Mutating a nanobody against RusA

The target was endodeoxyribonuclease RusA from Roseobacteraceae: MFECVFPLTFAVQGTPVSSKAKKSKQPWMDAVASAATEALPQHWMPTDAVLSLTIYDFPSDAPQGDVDNIIKRIQDAIKGVVCVDDRQITRVVAQRFLPEDYETKYELPDLVAEALVNDPPFVYICVTDTPWSEAR

The starting nanobody, numbered sequentially along its chain, was: QVQLQESGGGLVQPGGSLRLSCAASGSISSRNVMGWYRQTPGNQRELVATIGSRGRTFYADSLKGRFTISRENAENTVYLQMNSLKPEDTAIYYCKYLPVESRSYGVGYWGQGTQVTVSS

Here is the predicted structure of the unmutated complex.
Amino acid sequence: MFECVFPLTFAVQGTPVSSKAKKSKQPWMDAVASAATEALPQHWMPTDAVLSLTIYDFPSDAPQGDVDNIIKRIQDAIKGVVCVDDRQITRVVAQRFLPEDYETKYELPDLVAEALVNDPPFVYICVTDTPWSEAR
Amino acid sequence: QVQLQESGGGLVQPGGSLRLSCAASGSISSRNVMGWYRQTPGNQRELVATIGSRGRTFYADSLKGRFTISRENAENTVYLQMNSLKPEDTAIYYCKYLPVESRSYGVGYWGQGTQVTVSS
């Protein structure tokens, strides 16, 4: 019997690899896959559900490219781990928070609040199996 | 393997103060987060405050400066100083230890909780 796993949340230290970078993507993708696996129940079977993916990027200094370029490598990393196929991901939100924005008045996920006290860079990832968009 | 030992809870009158302590022992990572959460019956556990290995802190907005988190790294102990306590602060307070292993935030460890009751 499997527990309800969504929302699935995890955080990965480091700077995400851009989909346009020519350098090796595998260490980043391995780190994302490892973090997802640690957040999942033991013996998890990848789901075929419709999913939403939220990515919050917390760079330590000036970012090296457009925020949307970080999406593909994260989707590829969770394919075969969280879900069967990245076509199941029908909604993606990618948001970059610059160091001056960390002290926002918005409620932060607990894991982000925890990760911020240990310094950027890191990426927060949340996967949900709900069809609606986040209003906030 | 990490063990957490909480202390300092109890019954206090409104306006009073309590100091919670939580000592972590076992396989302590050099980079970690310690923190305090609280839970009332029928509600989700909510963050109160967190503190990193270098002393950076985060507080939930609802506390309005009444609570202070601190840590003693030599003893892997985190403290929560709770001042100007109100009846709505009544909850079970949980210590959390979150290691950072390799590049991922690991599975958090929770204490058993300590009851704080603010009542006249």

All structures and binding outcomes here are computed predictions, and none was checked by experiment.

With R54Y, predicted affinity fell sharply. In the starting design, R54 in the binder's CDR2 formed a salt bridge with target D119, and the variant could not be placed reliably. Tyrosine has no positive charge to offer an aspartate, which probably explains the loss.

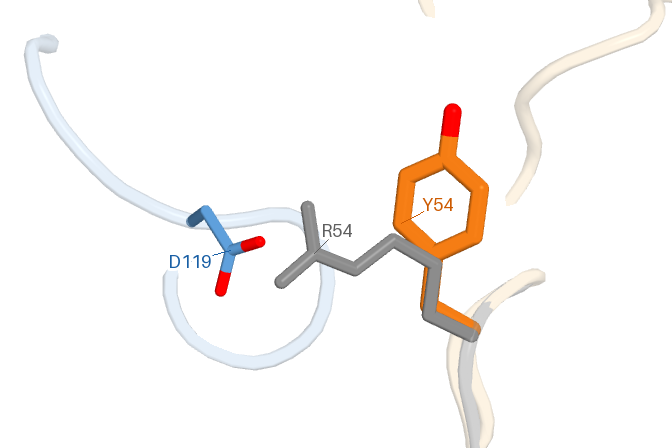
R54Y is overlaid on the earlier pose near D119, with the old side chain gray, the new one orange and target residues blue. Throughout, dashed lines are the polar contacts of just the one model drawn; the text follows the consensus of the predictions, so the two can differ.

V100N, in CDR3, left predicted affinity essentially unchanged. Valine only grazed target Q13 and N118, and asparagine only grazed N118, suggesting a peripheral position. Small contact gains and losses elsewhere brought no net benefit, and the starting design remained the running best.

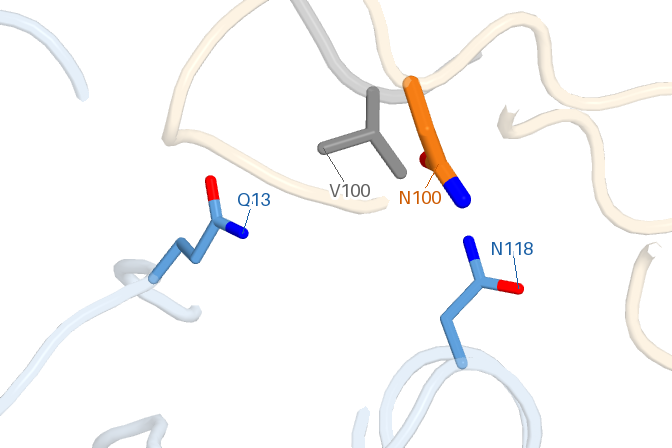
V100N is shown with target Q13 and N118.

The modelled interface deteriorated badly with R54H+F58S, leaving no dependable pose. Histidine, short and mostly neutral, was a poor substitute in the bridge to target D119. Serine removed a CDR2 ring that had rested against target L108 and A113. Either loss could have mattered.

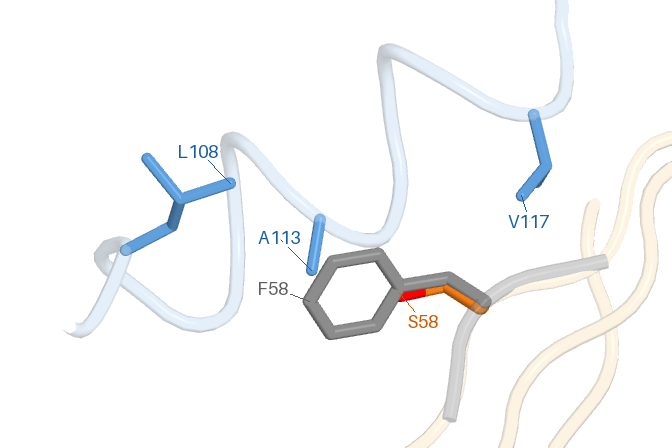
F58S is overlaid on the earlier pose beside target L108, A113 and V117.

S102G increased predicted affinity and became the running best. This CDR3 serine had no consistent target contact, and glycine merely brushed target Q13. The contacts did not explain the gain, since two hydrogen bonds disappeared elsewhere and binder E101 approached the like-charged target E38. Glycine may have let the loop bend more comfortably.

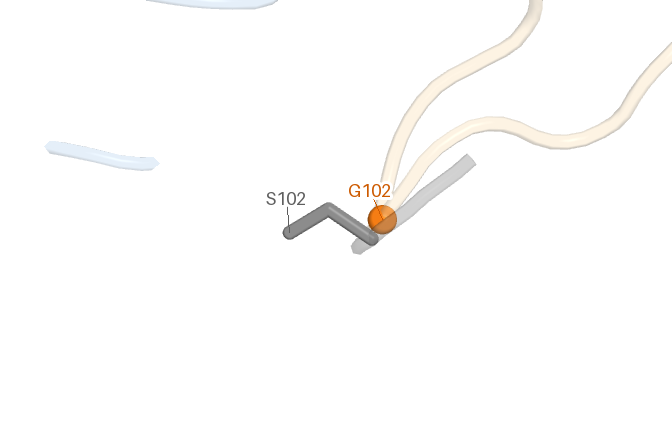
S102G is shown with no target residue near enough to draw.

For R54L+Y105F, predicted affinity decreased steeply, and no credible complex emerged. Y105 in CDR3 had lain against target A11, L111 and A115. Phenylalanine kept the ring without its hydroxyl, but leucine also removed the charge facing target D119, so the failure said little about phenylalanine itself.

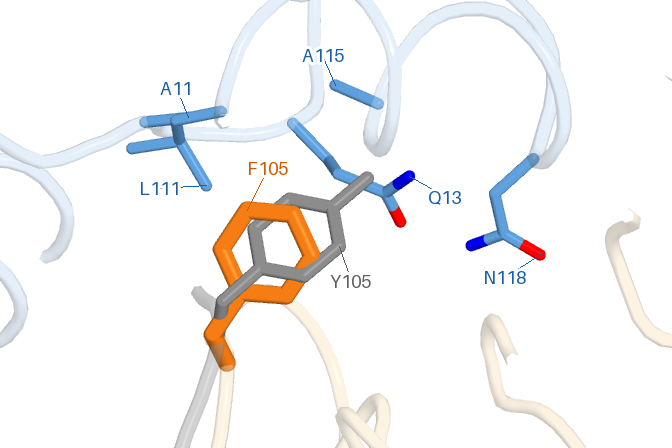
Y105F is overlaid on the earlier pose among target A11, Q13, L111, A115 and N118.

R54S+R103G also made predicted affinity fall far below the running best. Serine made no lasting contact in place of the bridge to target D119. Binder R103, in CDR3, had hydrogen-bonded to the backbone of target Q13 and packed against A31, whereas glycine only skimmed target A11, V12 and Q13. Both loops had apparently lost an attachment.

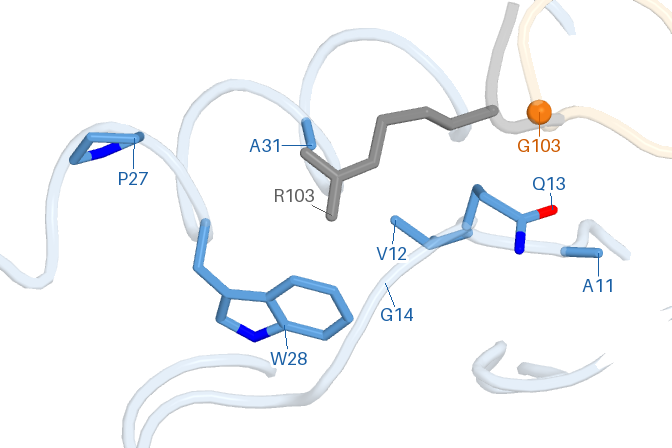
R103G is shown with target A11, V12, Q13 and A31.

With F58Y+G106A, the modelled interface improved, and both mutations were carried forward. Phenylalanine had been contacting target A113 and L116, while tyrosine retained only A113. In CDR3, where glycine had made no stable contact, alanine's methyl group settled against the target helix at E38 and A39. Binder Y105 also regained a backbone hydrogen bond to target A11, and binder E101 eased away from target E38. The added packing made alanine the likelier contributor, though it was not tested alone.

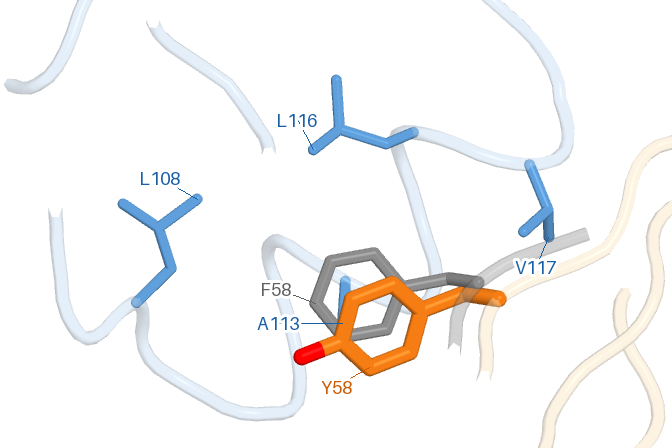
F58Y is shown beside target L108, A113, L116 and V117.

Predicted affinity dropped steeply with R31Y+R56V, and the binder's position became uncertain. R31 in CDR1 had only lightly touched target Q13, but R56 in CDR2 had packed against target V117 and formed a second salt bridge to D119. Valine has neither that reach nor that charge, making it the stronger suspect.

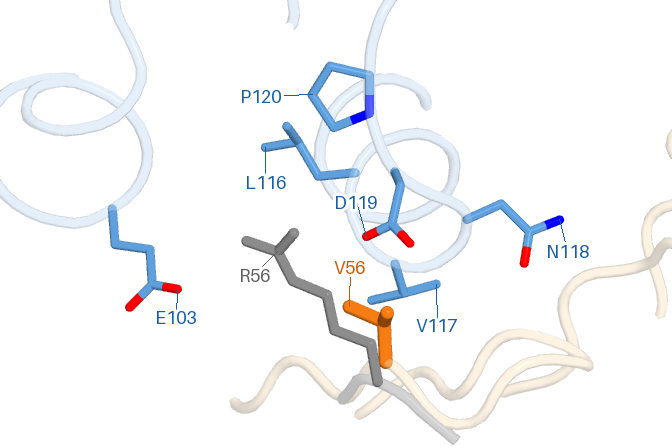
R56V is overlaid on the earlier pose near target E103, V117 and D119.

S53I+R103W caused the modelled interface to deteriorate severely, with no trustworthy pose. Binder S53 in CDR2 had hydrogen-bonded through its backbone to target N118, and binder R103 had engaged target Q13 and A31. Branched isoleucine and bulky tryptophan may have disturbed these close approaches, although their effects could not be separated.

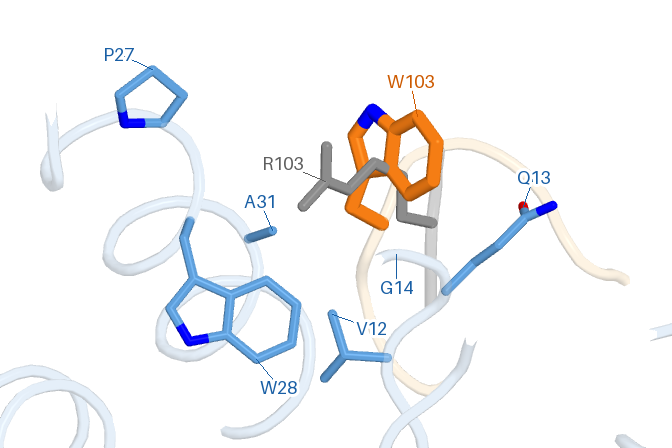
R103W is overlaid on the earlier pose near target Q13, W28 and A31.

V33Q+K96N brought a large decrease in predicted affinity and no reliable placement. V33 in CDR1 had packed against target E114, V117 and N118, while K96 in CDR3 had formed a salt bridge with E114. Replacing both with neutral amides probably cost this helix its nonpolar packing and its charge partner together.

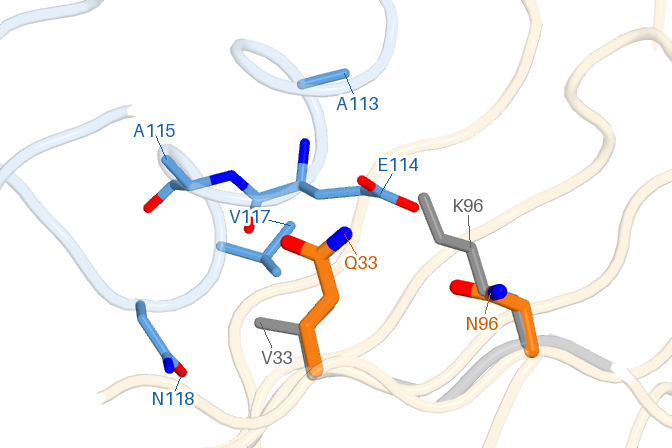
V33Q+K96N is overlaid on the earlier pose beside target E114, V117 and N118.

With K96E+R103I, predicted affinity again fell heavily, and the complex was poorly defined. Glutamate put a negative charge where lysine had paired with target E114, presumably turning attraction into repulsion. Isoleucine also lacked the arginine side chain's ability to hydrogen-bond to the backbone of target Q13.

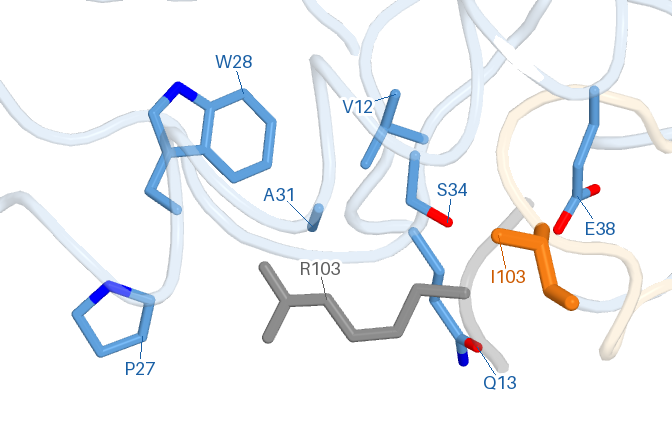
R103I is overlaid on the earlier pose near target Q13, W28 and A31.

The modelled interface deteriorated sharply with Y105E alone, and no convincing pose remained. Tyrosine had packed against target A11 and A115 while pairing its backbone with A11. A charged carboxylate would be a poor replacement for a broad ring against those methyl groups.

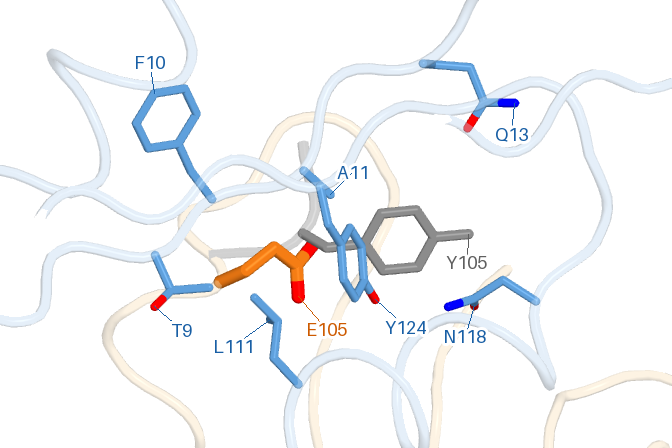
Y105E is shown with target T9, F10, A11, L111 and N118.

Predicted affinity rose with Y58R+E101R, which became the running best. Tyrosine had contacted target A113, and arginine's long side chain reached both A113 and L116, so an aromatic ring was not required there. In CDR3, E101 had barely met target E38, whereas R101 packed against it and formed a salt bridge. Binder Y105 also gained a hydrogen bond to target N118. Charge complementarity was a plausible explanation, but neither arginine was tested separately.

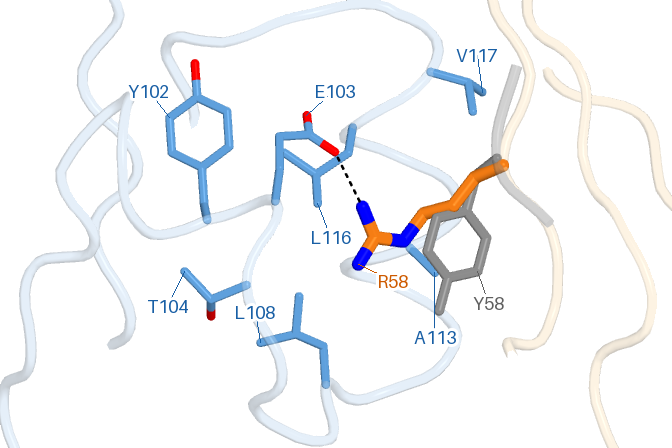
Y58R is shown with target E103, L108, A113 and L116.

L98M+V100T, both in CDR3, decreased predicted affinity greatly. Leucine had packed against target E114, while methionine contacted target L111 instead. Threonine lost valine's faint contact with target N118. Since V100N had been tolerated, lost packing around E114 was the likelier cause, though new hydrogen bonds elsewhere meant that the contacts did not fully explain so large a drop.

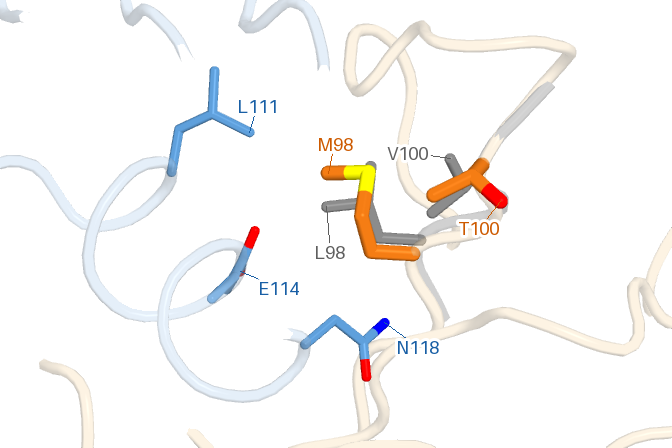
L98M+V100T is shown with target L111, E114 and N118.

Under T50S+Y105L, the modelled interface deteriorated drastically and lost its defined pose. T50 in CDR2 had packed against target E114, and serine lacks its methyl group. Leucine stayed hydrophobic but offered neither tyrosine's flat face for target A11 and A115 nor its hydroxyl. The damage could not be assigned to either mutation alone.

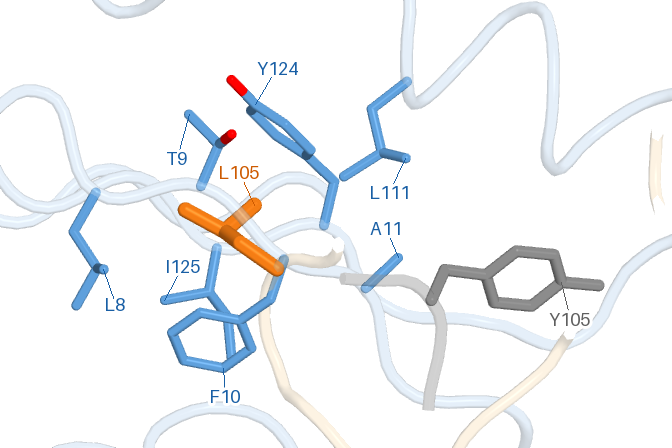
Y105L is overlaid on the earlier pose near target F10, A11 and L111.

Predicted affinity fell a long way with G52L+R54K, and the binder could not be positioned with confidence. G52 in CDR2 had sat just against target V117 and N118, where leucine may not have fitted. Lysine preserved the charge facing target D119, so whether it could replace arginine on its own remained open.

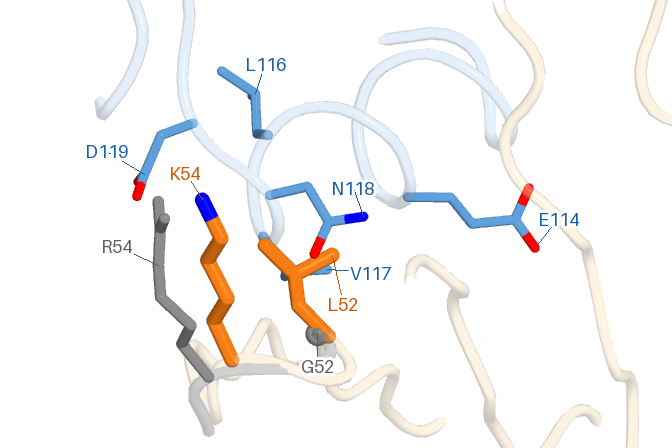
G52L+R54K is overlaid on the earlier pose beside target V117, N118 and D119.

G52D by itself decreased predicted affinity severely, again without a reliable pose. Glycine's slight contact with target V117 and N118 probably reflected a space too tight for a side chain, consistent with the leucine variant. Aspartate also brought negative charge near target D119.

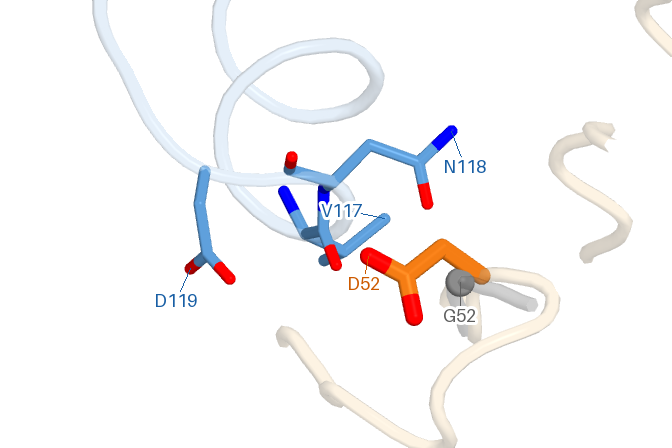
G52D is overlaid on the earlier pose near target V117, N118 and D119.

With Y105S, predicted affinity fell steeply and the binder adopted a different pose. Tyrosine's contacts with target A11, A115 and N118 gave way to serine touching target P7. Serine kept a hydroxyl but lost the ring and its reach, suggesting that the large side chain helped hold CDR3 in place.

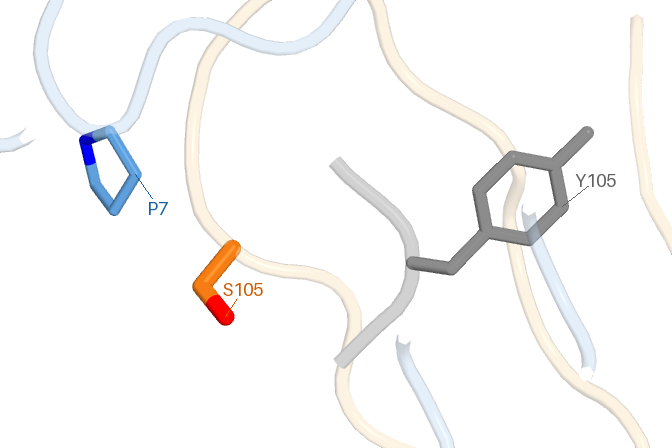
Y105S is shown near target P7, with the old binder overlaid on the new pose.

The best design overall carried F58R+E101R+S102G+G106A, with a confidently modelled interface and predicted affinity far above the start: QVQLQESGGGLVQPGGSLRLSCAASGSISSRNVMGWYRQTPGNQRELVATIGSRGRTRYADSLKGRFTISRENAENTVYLQMNSLKPEDTAIYYCKYLPVRGRSYAVGYWGQGTQVTVSS

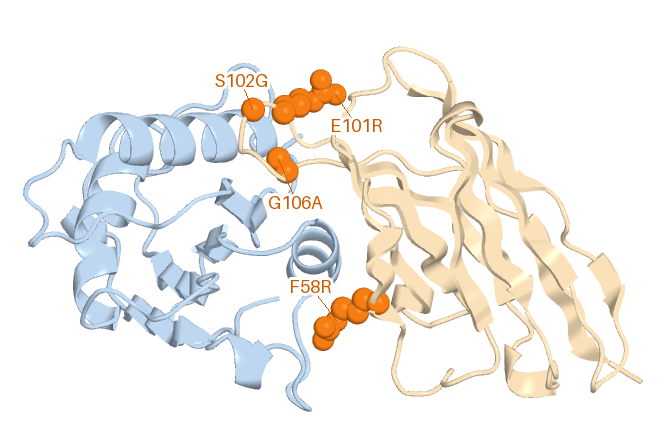
The final complex shows the target in pale blue, the binder in pale orange and side chains changed from the start as orange spheres.

The predictions favored a binder that met this target's acidic residues with positive side chains: R54 and R56 for target D119, with R56 also reaching target E103, K96 for target E114, and R101 for target E38. Of these, only position 54 was mutated alone. Around target E114, they favored keeping the packing of binder V33, T50 and L98, along with the hydrogen bond from framework Y37. Binder position 58 suited a ring or a long arginine against target A113.

In CDR3, the predictions favored R103 and Y105 pairing their backbones with the target strand at Q13 and A11, with the tyrosine ring covering target A11 and A115. They preferred glycine at binder positions 52 and 102, and the best design had a small alanine at 106 against the target helix. They argued against added bulk or negative charge at binder position 52, small or acidic residues at 105, and removing the positive charges that faced the target's carboxylates.